Our target is a CENP-V/GFA domain-containing protein from Pontibacterium, or possibly one domain of it: MSQHSGRRYCGQCHCGNIKYQFETERVLDARNSRECQCEFCLMHRNLYQSDPDGKLVIDVGDAQQLNAYQFGHKTANFLICRNCGVMPVVTSEIDGQLYAVINVNCLQPRLVLAEGESVVPMVFSDEKVGPRLARRKKNWIADVTLTQNIGL

We start from this 84-residue helical minibinder: KKEVRLEIYKFLQRLRNDDKDFLIDAWDKGFEEYKNSSGEFADEISKLDARDKNIAYMFLYIIKNSKDEETREKAKELLKLLLQ

The site centers on the target's stretch from Glu115 to Glu127, whose short strand offers nonpolar side chains at Val120, Pro121 and Met122. Nearby lie the charged Arg31, Arg34 and Glu35, and a helix carrying Arg135, Lys138 and Asn139. The binder meets this surface with helices 1, 2 and 4. Nothing here is measured in a lab: the structures and the effect of each mutation are computed predictions.

## Variant 1: Q13Y

The model says Q13Y weakens the interface. Gln13, on binder helix 1, packs against the target's Phe124. Tyrosine might seem a natural partner for that ring, but the variant has no reliable placement, so we can only suspect that it is too bulky.

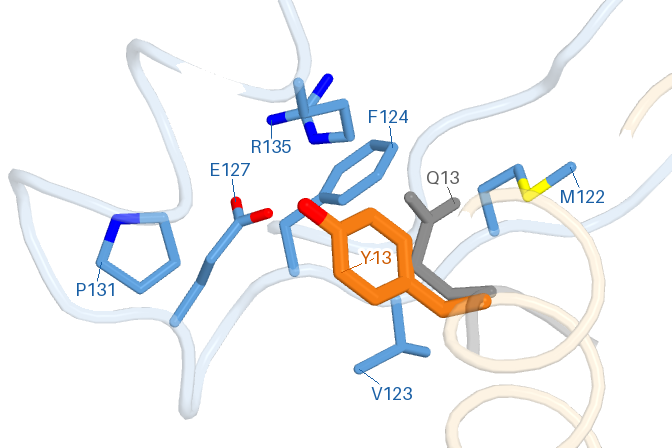
Q13Y laid onto the earlier pose near target Phe124 and Glu127, with the old side chain gray, the new one orange and target residues blue. Here and below, any dashes link polar atoms that lie close in one sampled model; the text counts only contacts that most of the models share.

## Variant 2: K20S

Predicted binding deteriorates after K20S. Lys20, on binder helix 2, sits near the target's Arg26, another positive charge. Serine removes that pairing, yet the binder's position becomes uncertain, which the old contact does not explain.

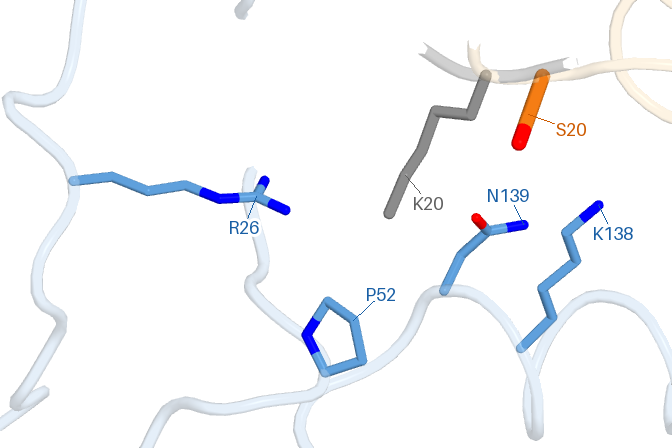
K20S with target Arg26, Pro52 and Lys138.

## Variant 3: K20M

Introducing K20M lowers the predicted affinity. Methionine keeps much of lysine's length without the charge facing the target's Arg26, but again no dependable pose emerges. Since short and long neutral replacements both lose, the charge itself may be useful.

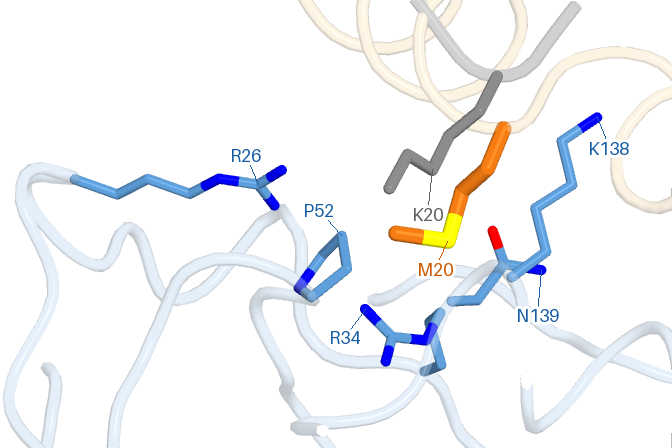
K20M with target Arg26, Arg34 and Pro52.

## Variant 4: W27Y

Under W27Y, computed affinity goes down. Trp27, on binder helix 2, hydrogen-bonds to the backbone of the target's Arg31 and rests against Arg31, Ser118, Val119 and Val120. The variant is not placed convincingly; tyrosine probably cannot combine that broad coverage with the same hydrogen bond.

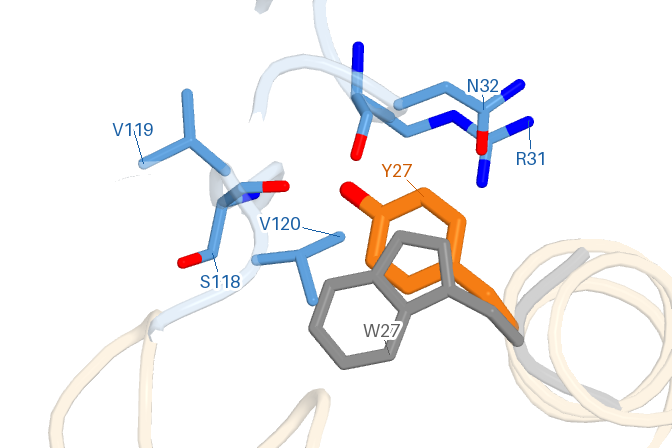
W27Y overlaid on the earlier pose, with target Arg31 and Ser118 through Val120.

## Variant 5: R51L

Per the model, R51L moves binding downward from the best design so far. Arg51, on binder helix 4, forms a salt bridge with the target's Glu35 and leans on Pro121. Leucine offers nonpolar surface but no charge, and the docking becomes doubtful.

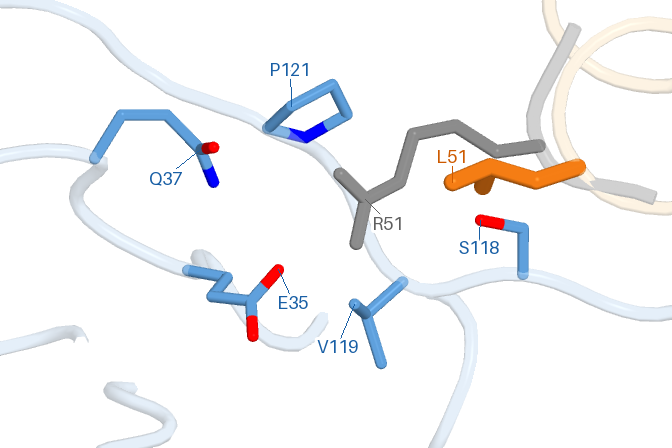
R51L overlaid on the earlier pose, with target Glu35 and Pro121.

## Variant 6: A50I

The model says A50I loosens the interface. Ala50, also on binder helix 4, lies against the target's Gly116. An alanine meeting a glycine suggests a close approach with little room for branched isoleucine, though there is no trustworthy pose to confirm it.

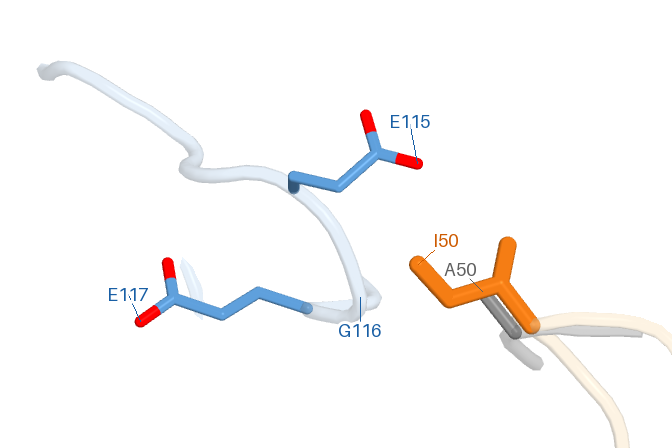
A50I overlaid on the earlier pose, with target Glu115, Gly116 and Glu117.

## Variant 7: Y9H

Modelled binding deteriorates after Y9H. Tyr9, on binder helix 1, packs against the target's Gln37, Pro121 and Val123. Histidine's smaller, more polar ring may cover them poorly, and the complex is left unresolved.

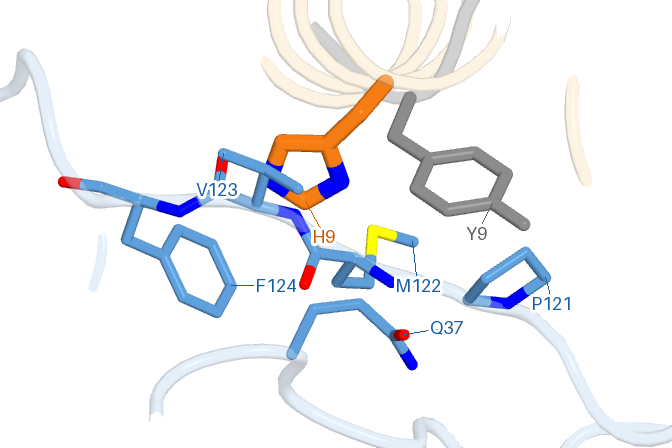
Y9H overlaid on the earlier pose, with target Gln37, Pro121 and Val123.

## Variant 8: Y9W

Introducing Y9W reduces the expected affinity. Tryptophan brings more aromatic surface than tyrosine has for the target's Pro121 and Val123, yet gives no clear binding arrangement. Shape seems to matter more than sheer area.

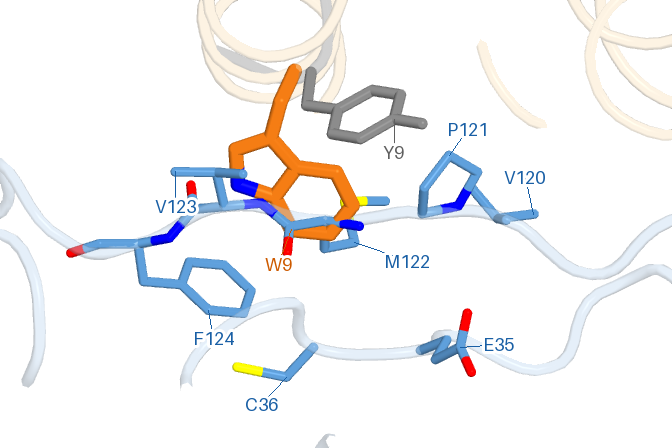
Y9W overlaid on the earlier pose, with target Val120 through Phe124.

## Variant 9: R51S

Under R51S, predicted affinity goes down. Serine has neither arginine's charge for the target's Glu35 nor its long stem for Pro121. The pose is uncertain, as with leucine, suggesting that polarity alone is no substitute.

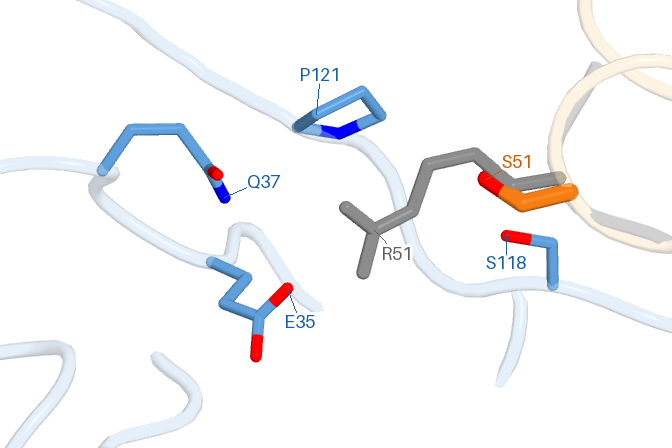
R51S overlaid on the earlier pose, with target Glu35 and Pro121.

## Variant 10: Y9T

Per the model, binding moves downward after Y9T. Threonine keeps a hydroxyl but drops the ring that spans the target's Gln37, Pro121 and Val123, and the binder finds no secure placement. With smaller and larger replacements losing, tyrosine looks well matched here.

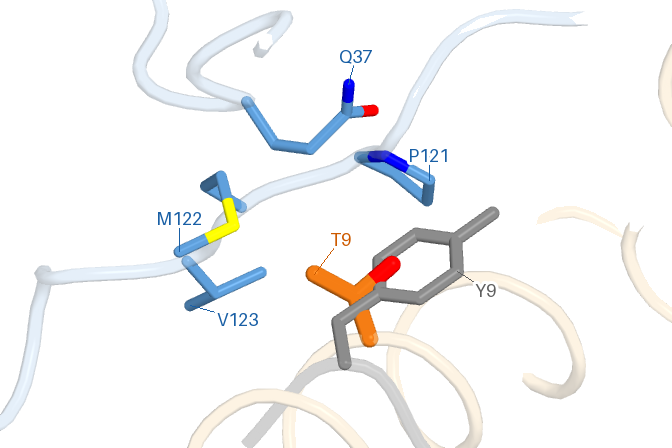
Y9T with target Gln37, Pro121 and Val123.

## Variant 11: R51E

The model says R51E weakens the interface, again with no credible pose. Glutamate would face the target's Glu35 with a like charge. All three replacements remove the positive charge, so the lost salt bridge is a plausible common cause.

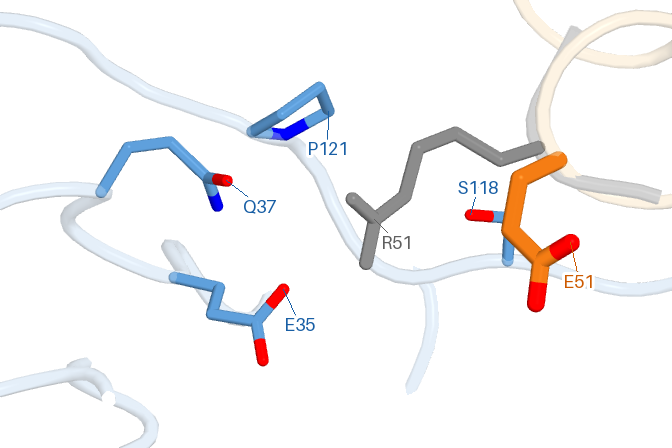
R51E overlaid on the earlier pose, with target Glu35 and Pro121.

## Variant 12: R16M

Predicted binding improves greatly after R16M. Arg16, on binder helix 1, packs against the target's Arg34 and Met122, bringing two positive charges together. Methionine keeps both contacts and adds Phe124, so the gain likely reflects less repulsion and better nonpolar packing.

Along the binder, Leu12 now meets the target's Pro121, Gln13 hydrogen-bonds to Glu127, and Asn17 touches Arg135. We carry R16M forward as the best design so far.

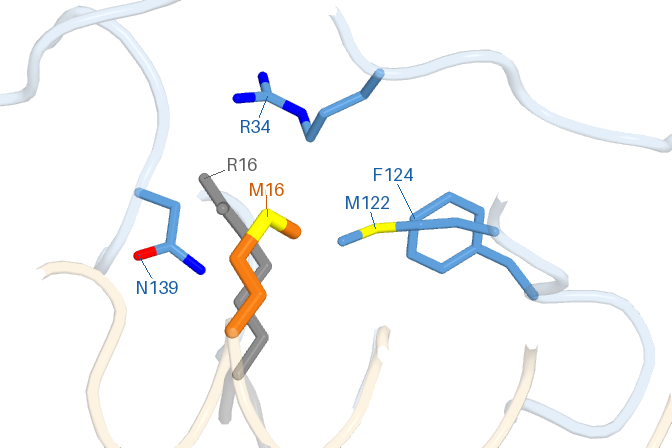
R16M with target Arg34, Met122 and Phe124.

## Variant 13: E32K

Introducing E32K leaves the predicted affinity about the same. In the R16M design, Glu32 on binder helix 2 forms a salt bridge with the target's Arg31. Lysine makes no lasting contact, and binder Asp28 loses its hydrogen bond to the target's Asn32. Both interactions appear dispensable here, but with nothing gained we keep Glu32.

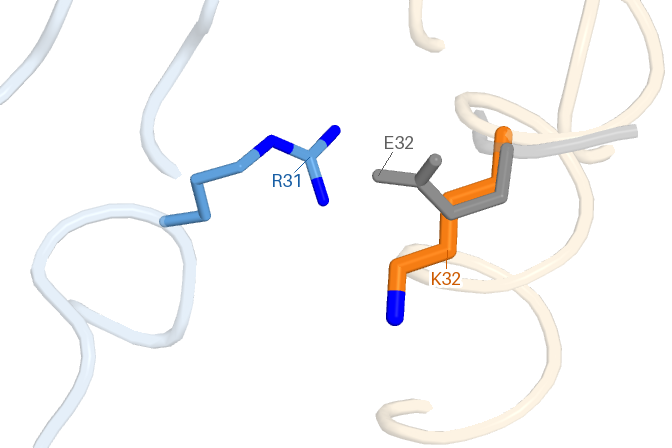
E32K with target Arg31.

## Variant 14: D18E

Under D18E, computed affinity falls sharply. Asp18, on binder helix 1, has a backbone hydrogen bond with the target's Lys138. Glutamate keeps the charge and adds just one carbon, yet the pose can no longer be trusted. That contact alone does not explain so large a loss; perhaps the shorter side chain supports the local backbone shape.

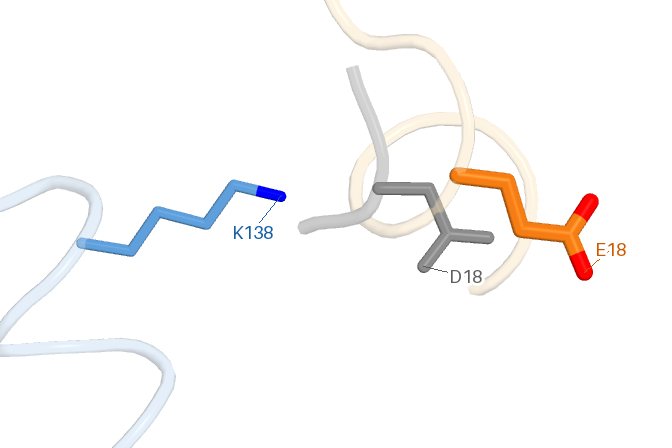
D18E with target Lys138.

## Variant 15: D28N

Per the model, D28N moves binding far above the best design so far. Asp28, on binder helix 2, has a salt bridge with the target's Arg31 and a hydrogen bond to Asn32. Asparagine keeps the hydrogen bond and packs against Arg31 instead. Binder Ile24 gains contact with Asn32, while Trp27 loses its packing against Arg31.

Why should giving up a salt bridge help? The contacts do not settle it, but a neutral amide is easier to bury and may better suit the neighborhood of the target's acidic Asp29. We carry D28N forward alongside R16M.

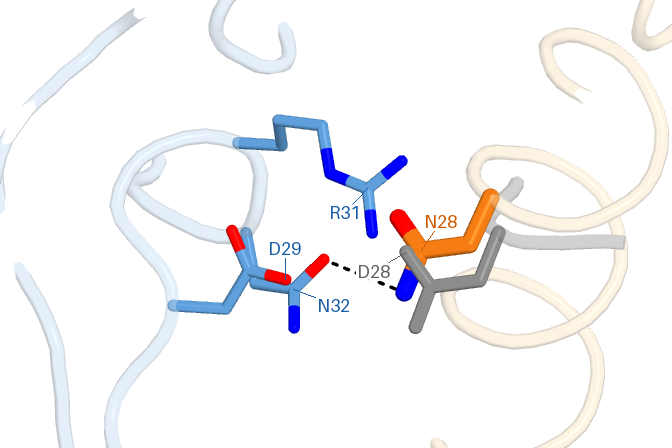
D28N with target Asp29, Arg31 and Asn32.

## Variant 16: D25E

The model says D25E leaves the interface about as strong. Neither acid at this spot on binder helix 2 touches the target consistently, which fits the result. Trp27 regains its packing against the target's Arg31 without evident benefit, and we keep Asp25.

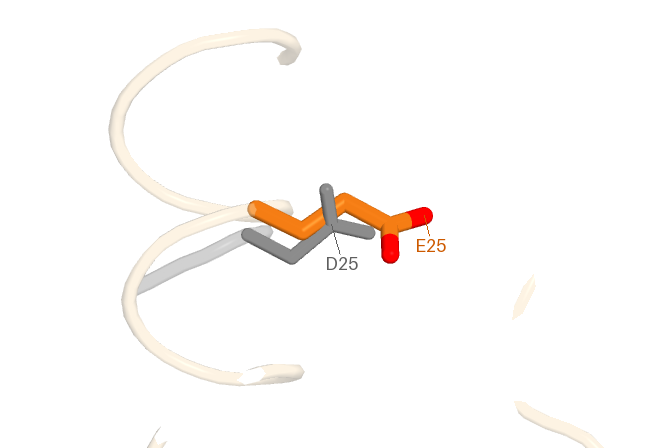
D25E, with no target residue close enough to be drawn.

## Variant 17: M16Y

Modelled binding improves greatly after M16Y. Binder Met16 touches the target's Arg34, Met122, Phe124 and Arg135. Tyrosine gives up the last two, keeps Arg34 and Met122, reaches Asn139 and hydrogen-bonds to Arg34. Being uncharged but able to accept a hydrogen bond, it seems to suit an arginine neighbor especially well.

Binder Tyr9 also gains packing against the target's Met122 and a backbone-to-backbone hydrogen bond with Val123, which Lys10 now touches too. Binder Lys20 loses both a hydrogen bond to the target's Ser50 backbone and its closeness to the like-charged Arg34. We keep M16Y.

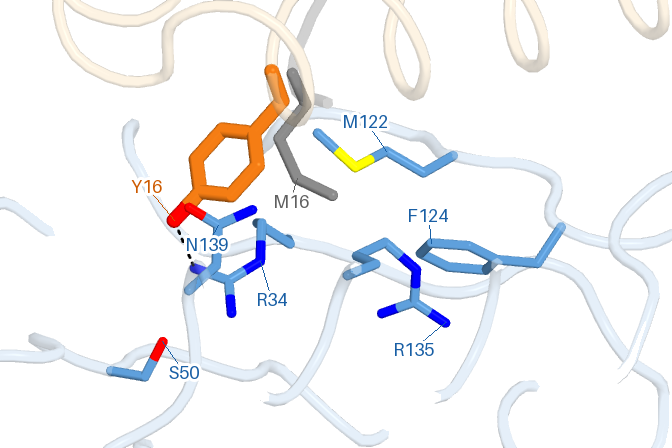
M16Y with target Arg34, Met122 and Asn139.

## What the target wants

The best design overall carries R16Y+D28N relative to the start, with a confidently modelled interface and far better predicted binding: KKEVRLEIYKFLQRLYNDDKDFLIDAWNKGFEEYKNSSGEFADEISKLDARDKNIAYMFLYIIKNSKDEETREKAKELLKLLLQ

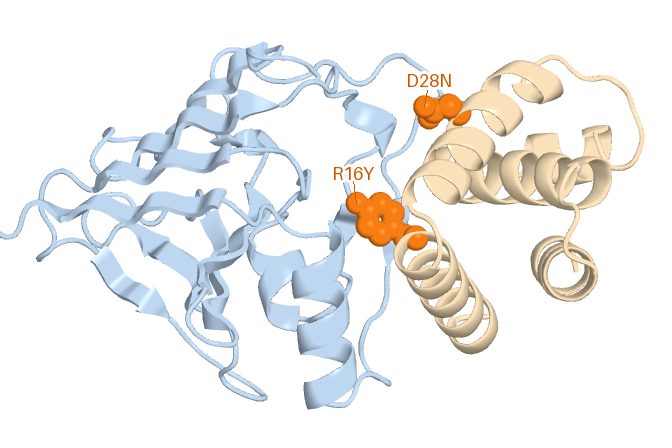
The whole final complex, with the target pale blue, the binder pale orange and the side chains that differ from the start as orange spheres.

The predictions favor uncharged, hydrogen-bonding side chains at two binder positions: tyrosine at 16, against the target's Arg34 and Met122, and asparagine at 28, beside Arg31 and Asn32. They also favor keeping three apparent anchors: Tyr9 over the target's Pro121 and Val123, Trp27 between Arg31 and Val120, and Arg51 paired with Glu35. Binder positions 25 and 32 tolerate the changes tried.

They argue against a positive charge at binder position 16, a negative one at 28, resizing the aromatic anchors, or removing Arg51's charge. Extra bulk fares poorly at Gln13, Asp18 and Ala50, as do neutral replacements for Lys20. In these models, a like-charge pair is not always worth removing, nor a salt bridge always worth keeping: each depends on its surroundings.